User: A tryptophan sits in a loop near the start of my target, a WYL domain-containing protein from Cyanophyceae. How does this minibinder meet it?

Target: MQEAAITEINQPWAKDLARVAVTFKLYGRLAFGYTVKPDDDFVGELEGESRQVIRKIFNTFWFLRDLARYWEQCEVIEPKSVRDRALEKITQLAQRYHLDLQ

Starting binder: MKYTKKQKKELKKAAKAIEKVFDKNPRIEFDVNGNGGNGIITRADFKDFLDDVKKDDDPEMAKTNVQYLTRMAAVLAAAS

Here is the predicted structure of the unmutated complex.
Amino acid sequence: MQEAAITEINQPWAKDLARVAVTFKLYGRLAFGYTVKPDDDFVGELEGESRQVIRKIFNTFWFLRDLARYWEQCEVIEPKSVRDRALEKITQLAQRYHLDLQ
Amino acid sequence: MKYTKKQKKELKKAAKAIEKVFDKNPRIEFDVNGNGGNGIITRADFKDFLDDVKKDDDPEMAKTNVQYLTRMAAVLAAAS
């Protein structure tokens, strides 16, 4: 009987791919203590409780999975396709908890 | 979906190749650190991943998505 096996992929396949800039805002503690990440093209100054970040990505699924750690402290601004995907996932979460989003 | 006809064909081809990897290895999981994410991808994750890719309307993302999935298919097949 076989157990599940995790296969590690050491060969990068995405390194040379064209990237798309995604603009998002961080709020509260995330904005205050934000540390620049390698793919960040721009990290804005703290403005009140928020900070704007522009990050180059080549995959929306992985980007949104990373943001899911702190959905309540983030907002995707652009591009619209990435923002809409974030909104859809948040809507699905709200529906699972039976929240009425108006 | 805003993909061109050629992009749709290439995307479908790559998706089929990845699904074949999971068909042949139903319990396999891949750790894909450093390829746009940090974590494990399972068959269920790939289904969600493909759904996201199909709904991505941005023309620039569409170009990158086709290349990403095509390369992913090759690498996962080689590793499985």
């Amino acid at each position: 009987m076989q157990e599940a096996a995790i296969t590690e992929i050491n060969q990068p396949w995405a390194k040379d791919l064209a990237r798309v800039a995604v603009t998002f805002k961080l709020y509260g503690r995330l904005a205050f203590g934000y540390t620049v990440k390698p793919d960040d093209d721009f990290v804005g100054e703290l403005e009140g409780e928020s900070r704007q970040v522009i990050r180059k990505i080549f995959n929306t699924f992985w980007f949104l999975r990373d943001l899911a750690r702190y959905w309540e402290q983030c907002e995707v601004i652009e591009p619209k396709s990435v923002r809409d995907r974030a909104l859809e996932k948040i809507t699905q979460l709200a529906q699972r908890y039976h929240l009425d989003l108006q | 979906m805003k993909y061109t006809k050629k992009q749709k064909k290439e995307l479908k081809k790559a998706a089929k190749a990845i699904e074949k990897v999971f068909d042949k290895n139903p319990r396999i999981e891949f750790d894909v650190n450093g390829n746009g994410g940090n974590g494990i991808i399972t068959r269920a994750d790939f289904k969600d991943f493909l759904d996201d890719v199909k709904k991505d309307d941005d023309p620039e993302m569409a170009k990158t998505n086709v290349q990403y999935l095509t390369r992913m298919a090759a690498v996962l097949a080689a590793a499985s």

Advisor: That is target Trp13, against which the binder's long loop and third helix both rest. The binder's second helix faces target Phe61, Arg65, Arg85 and Lys89. All structures and outcomes here are computed, not measured. The starting binder is the current lead.

User: True or false: the mutant with aspartate in place of Glu29 and glutamine in place of Met61 binds less tightly than the current lead.

Advisor: False; predicted binding is roughly equal, so the lead stays. In the loop, Asp29 loses backbone hydrogen bonds to target Ala5 and Thr7. In the third helix, Gln61 trades packing on target Val20 for a hydrogen bond to the Phe58 backbone. The pose shifts, and gains may offset losses.

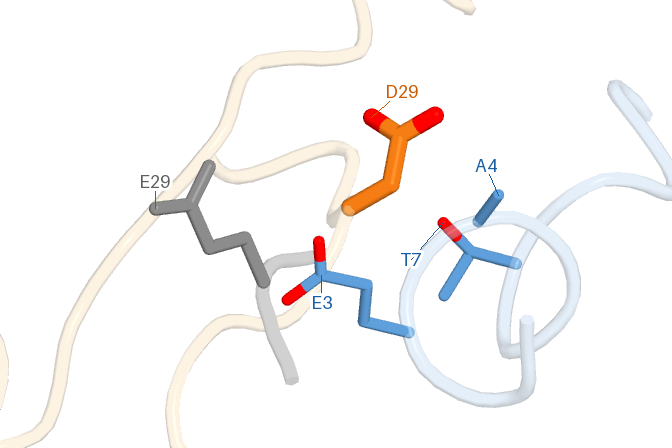
Aspartate in place of Glu29 near target Glu3, Ala4 and Thr7, with old side chains gray, new ones orange and target residues blue. Here and below, any dashes link polar atoms that lie close in one sampled model; some don't hold up in repeat predictions, and the text doesn't count them.

User: Do leucine in place of Asp52, tyrosine in place of Asp56 and isoleucine in place of Val75 do anything to binding?

Advisor: Yes, they are predicted to weaken it. Leu52, in the second helix, packs against the target but cannot keep the salt bridges to its Arg85 and Lys89, a plausible cost. Tyr56 loses a hydrogen bond to target Thr60, and Ile75 loses contact with target Ile9.

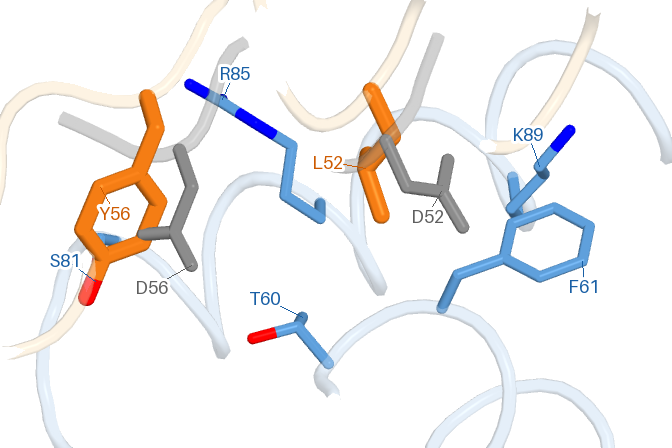
Leucine in place of Asp52 and tyrosine in place of Asp56, with target Thr60, Phe61, Ser81, Arg85 and Lys89.

User: Classify serine in place of Asp56 with aspartate in place of Ala79: affinity-enhancing, affinity-reducing or neutral?

Advisor: Neutral in the prediction, leaving the lead unchanged. Ser56 gives up hydrogen bonds to target Thr60 and Ser81, and Asp79 makes no lasting contact. The shifted pose brings binder Phe30 and Asp31 onto target Trp13, perhaps compensating.

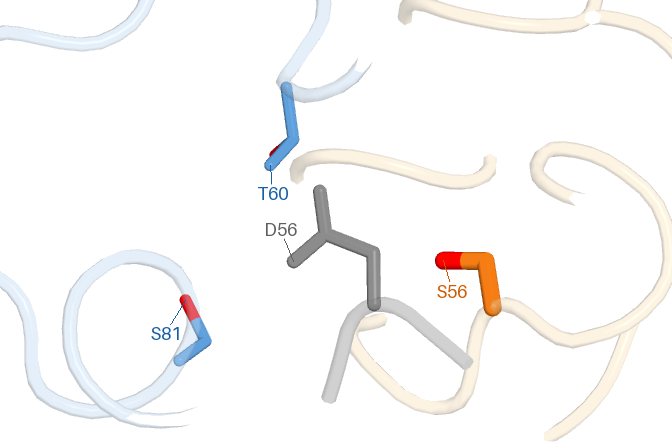
Serine in place of Asp56, with target Thr60 and Ser81.

User: True or false: serine in place of Asp56 with tryptophan in place of Arg71 loosens binding.

Advisor: True, the modelled binding is weaker. Trp71, in the third helix, still packs on target Trp13 and Leu17, but lacks arginine's hydrogen bond to the Trp13 backbone. Ser56 also appeared in a neutral mutant, so suspicion leans toward Trp71.

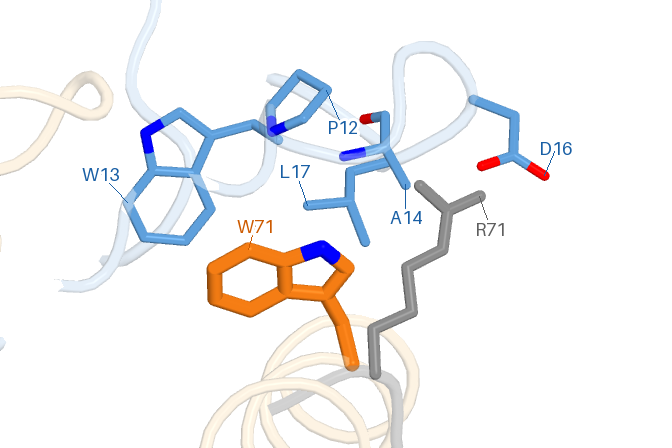
Tryptophan in place of Arg71, with target Trp13, Ala14, Asp16 and Leu17.

User: Do leucine in place of Asp48, leucine in place of Phe49 and glutamate in place of Asp52 change binding?

Advisor: Yes, they are predicted to strengthen it, and this mutant becomes the current lead. As the pose shifts, all three second-helix residues pack on target Phe61, which Asp48 only grazed. Leu49 also reaches target Trp62, while Glu52 keeps the salt bridges to target Arg85 and Lys89. Covering the aromatic rings while preserving charge pairing probably helps, though no single mutation can claim the credit.

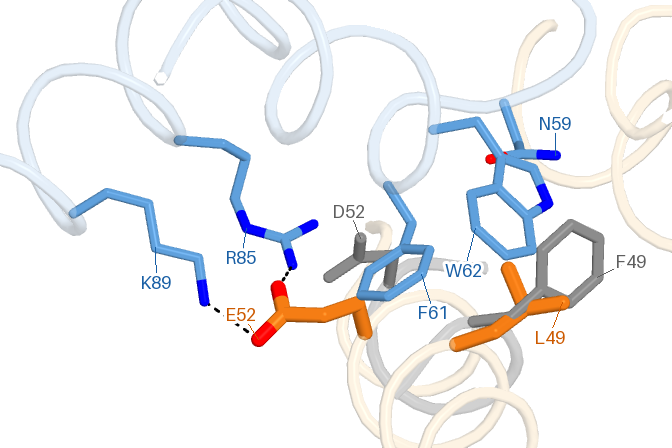
Glutamate in place of Asp52 and leucine in place of Phe49, with target Phe61, Trp62, Arg85 and Lys89.

User: How would you classify leucine in place of Phe30 with arginine in place of Asn33?

Advisor: Affinity-reducing, by prediction. Loop residue 30 moves from target Trp13 to Thr7, and binder Asp31 also leaves Trp13. Arg33 finds no stable partner, whereas asparagine brushed target Asp39, Phe58 and Trp62. Either mutation could be responsible.

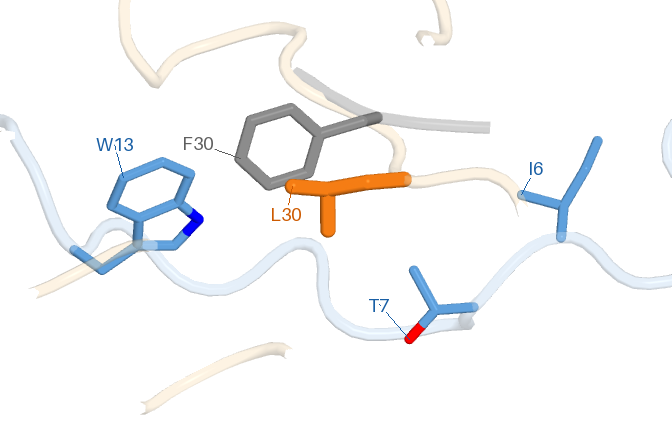
Leucine in place of Phe30, with target Ile6, Thr7 and Trp13.

User: True or false: methionine in place of Arg27 with leucine in place of Ala79 weakens binding.

Advisor: True, and the predicted loss is large. Both add packing where there was none, Met27 on target Gln2 and Leu79 on target Thr7 and Ile9. But binder Asp31 lets go of target Trp13, so the new contacts may come at the loop's expense.

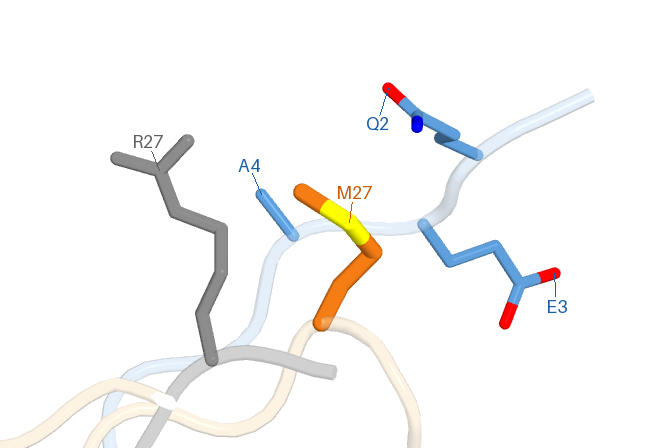
Methionine in place of Arg27, with target Gln2, Glu3 and Ala4.

User: Do isoleucine in place of Phe30 and histidine in place of Tyr68 affect binding?

Advisor: Yes, they weaken it greatly in the prediction. Tyr68, in the third helix, packs among target Trp13, Phe58 and Trp62 and hydrogen-bonds to Trp62. The smaller histidine loses Trp62 altogether, and Ile30 leaves Trp13. Both changes plausibly leave this aromatic cluster less well covered.

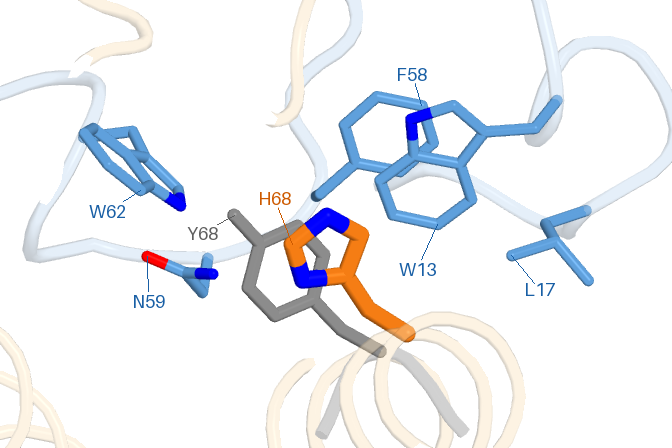
Histidine in place of Tyr68, with target Trp13, Phe58 and Trp62.

User: Classify isoleucine in place of Asn38, tyrosine in place of Leu48 and tryptophan in place of Glu60.

Advisor: Strongly affinity-reducing, as computed. Loop residue Ile38 gains packing on target Phe58 and Trp62, Tyr48 adds a hydrogen bond to target Lys89, and Trp60 stays on target Val20. However, the pose shifts and binder Phe30 and Asp31 leave target Trp13, perhaps displaced by the added bulk.

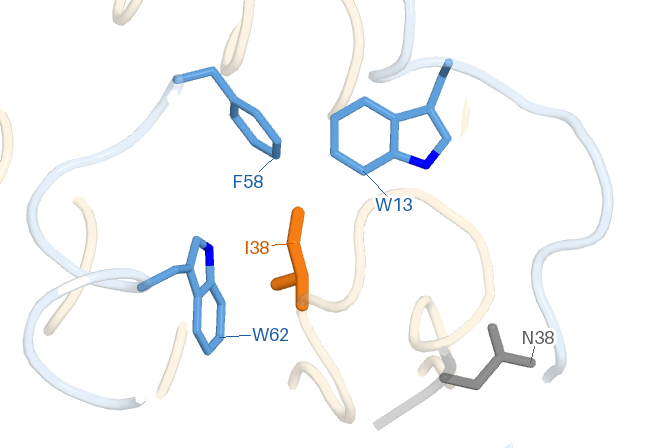
Isoleucine in place of Asn38, with target Trp13, Phe58 and Trp62.

User: True or false: isoleucine in place of Asp31 with glutamine in place of Leu48 reduces affinity.

Advisor: False; predicted affinity is about the same, and the lead stands. Gln48 packs on target Phe61 as leucine does. In a shifted pose, Ile31 exchanges target Trp13 for backbone hydrogen bonds to Thr7 and Ile9, so the loop seems to have another workable arrangement.

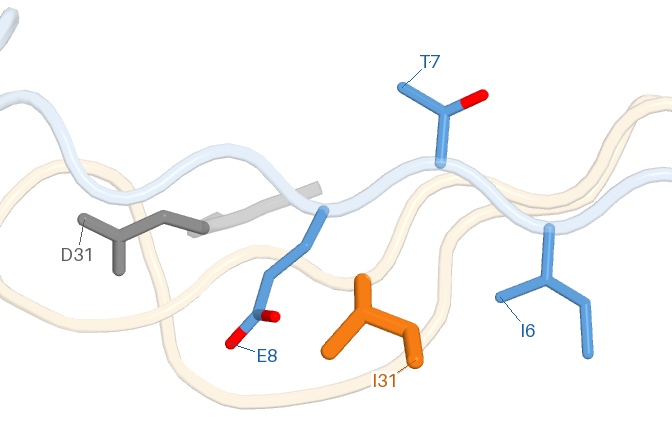
Isoleucine in place of Asp31, with target Ile6, Thr7 and Glu8.

User: Do phenylalanine in place of Gly34 and lysine in place of Glu52 make a difference?

Advisor: Yes, predicted binding is far weaker, with no reliable pose from which to read contacts. Lys52 would put a positive charge where glutamate pairs with target Arg85 and Lys89, and Phe34 might crowd the loop beside target Trp13. Both explanations are conjecture.

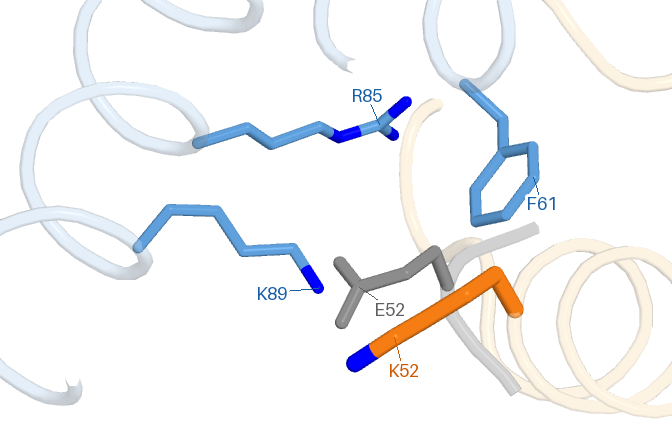
Lysine in place of Glu52, with target Phe61, Arg85 and Lys89.

User: Which class fits leucine in place of Phe30 with glutamine in place of Ala62?

Advisor: Affinity-enhancing in the prediction, making this the current lead. Leu30 keeps target Trp13 and adds Ile9, while binder Gly34 gains a backbone hydrogen bond with Trp13. Position 62, in the third helix, has no lasting contact before or after. Leu30 sat differently and fared worse alongside Arg33, so any benefit seems to depend on context.

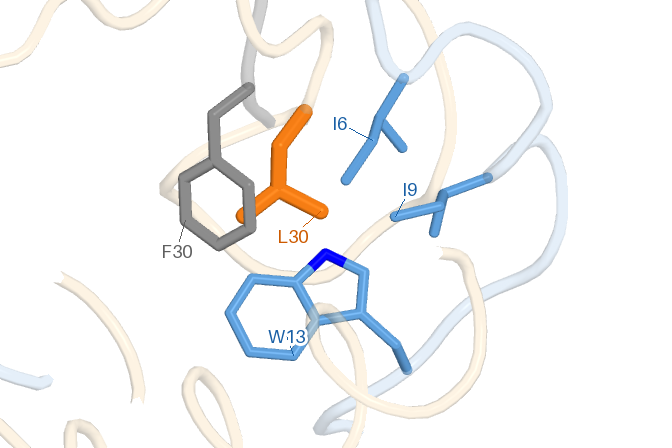
Leucine in place of Phe30, with target Ile6, Ile9 and Trp13.

User: True or false: valine in place of Ile28 with phenylalanine in place of Leu30 binds less tightly.

Advisor: True, much less tightly in the model. Phe30 lies on target Thr7 and Ile9, away from Trp13, and Val28 only skims the target. Binder Gly34 and Thr64 lose their hydrogen bonds to the target backbone, suggesting a disturbance beyond the mutated sites.

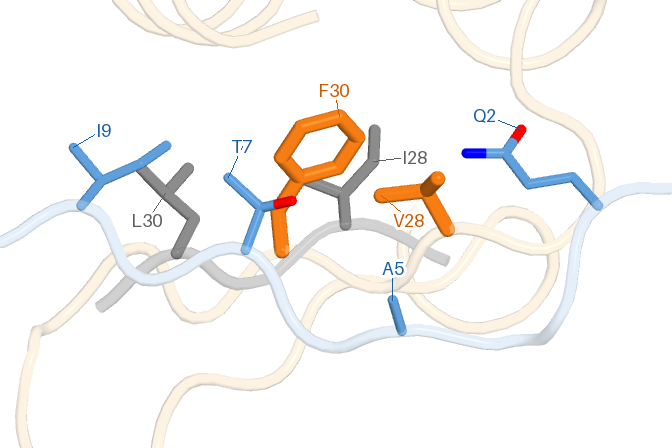
Phenylalanine in place of Leu30 and valine in place of Ile28, with target Ala5, Thr7 and Ile9.

User: Do isoleucine in place of Leu11 and alanine in place of Thr64 alter binding?

Advisor: Yes, they are expected to weaken it. Position 11, in the first helix, stays off the interface. Ala64, in the third, loses threonine's packing on target Arg19 and its hydrogen bond to the target Phe58 backbone, the likelier cause.

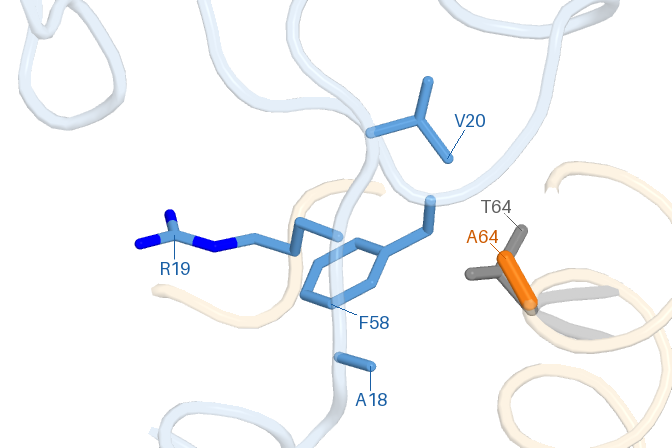
Alanine in place of Thr64, with target Ala18, Arg19, Val20 and Phe58.

User: Classify proline in place of Glu29 with phenylalanine in place of Leu30.

Advisor: Affinity-reducing, as modelled. Pro29 gains packing on target Ile6, and Phe30 touches target Ile9 and Trp13 just as leucine does. Binder Met72 loses Trp13, but the contacts offer no clear explanation.

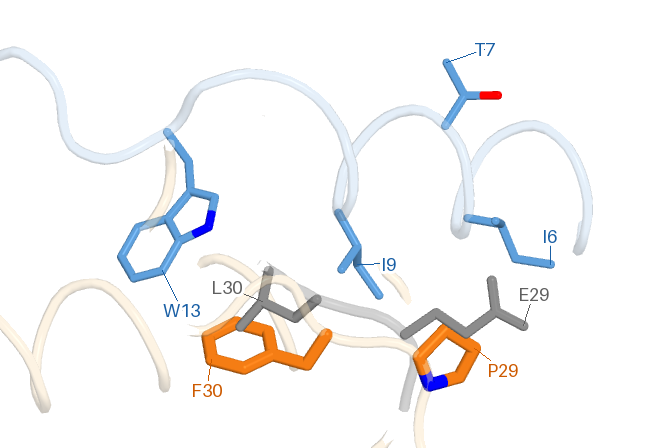
Proline in place of Glu29 and phenylalanine in place of Leu30, with target Ile6, Ile9 and Trp13.

User: True or false: phenylalanine in place of Leu30, serine in place of Asp58 and asparagine in place of Glu60 weaken binding.

Advisor: True, according to the prediction. Loop residue Ser58 loses the hydrogen bond to target Ser81, and Asn60 hardly reaches target Val20. Phe30 keeps leucine's partners, but binder Gly34 and Thr64 lose their bonds to the target backbone. The cost may be shared.

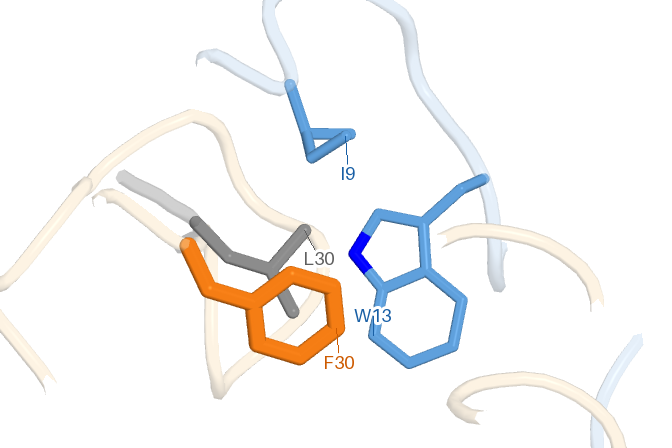
Phenylalanine in place of Leu30, with target Ile9 and Trp13.

User: Do lysine in place of Ala17, phenylalanine in place of Leu30 and asparagine in place of Glu60 influence binding?

Advisor: Yes, predicted binding falls. Lys17, in the first helix, makes no steady contact. Phe30 loses target Ile9, Asn60 slips from target Val20, and binder Gly34 loses its bond with target Trp13. Every return to Phe30 so far fares worse, which points toward leucine without isolating it.

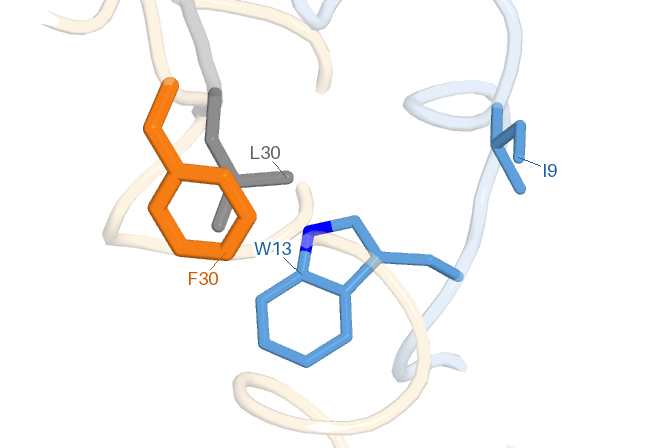
Phenylalanine in place of Leu30, shown beside target Ile9 and Trp13.

User: Classify aspartate in place of Glu52 with leucine in place of Ala79.

Advisor: Affinity-reducing, by prediction. Asp52 keeps glutamate's contacts, including the salt bridges, and Leu79 packs on target Ile9 as alanine does. Binder Glu60 loses target Val20, but otherwise the contacts do not account for the drop.

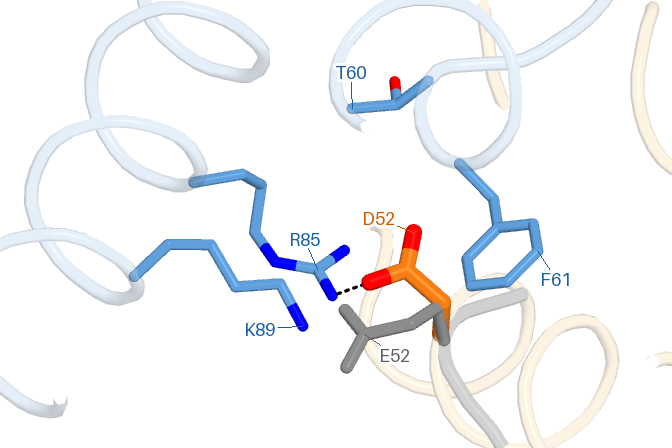
Aspartate in place of Glu52, with target Phe61, Arg85 and Lys89.

User: Which design is best overall?

Advisor: The one carrying Leu30, Leu48, Leu49, Glu52 and Gln62. It is predicted to bind far better than the start, with a confidently modelled interface.

Final binder: MKYTKKQKKELKKAAKAIEKVFDKNPRIELDVNGNGGNGIITRADFKLLLDEVKKDDDPEMQKTNVQYLTRMAAVLAAAS

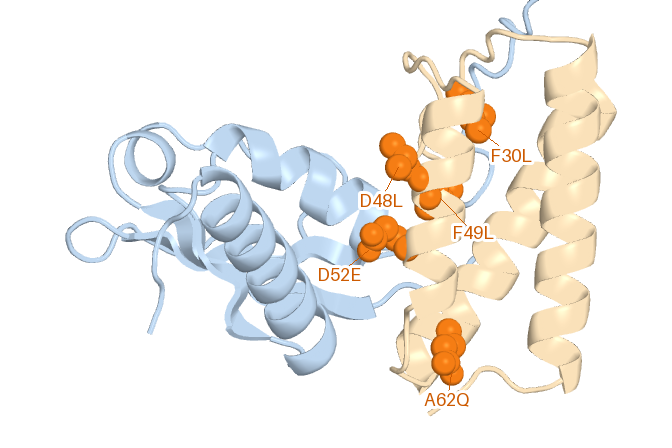
The final complex, with the target pale blue, the binder pale orange and side chains that differ from the start as orange spheres.

User: What does this target want from a binder?

Advisor: The predictions favor covering the target's aromatic residues while satisfying nearby polar groups. Around target Trp13, that means binder Leu30, a small Gly34, Tyr68 reaching across to target Trp62, and Arg71 bonding to the target backbone. Target Phe61 suits medium-sized side chains at binder positions 48 and 49, with leucine at both, though glutamine seems tolerated at 48. Target Arg85 and Lys89 favor an acid at binder position 52, preferably glutamate. Binder Asp58, Glu60 and Thr64 supply supporting contacts.

The predictions disfavor removing or reversing the charge at binder position 52, shrinking 64 or 68, and adding bulk at 34, 38 or 79, even where it creates contacts. Since every mutant combines mutations, these single-position preferences remain inferences.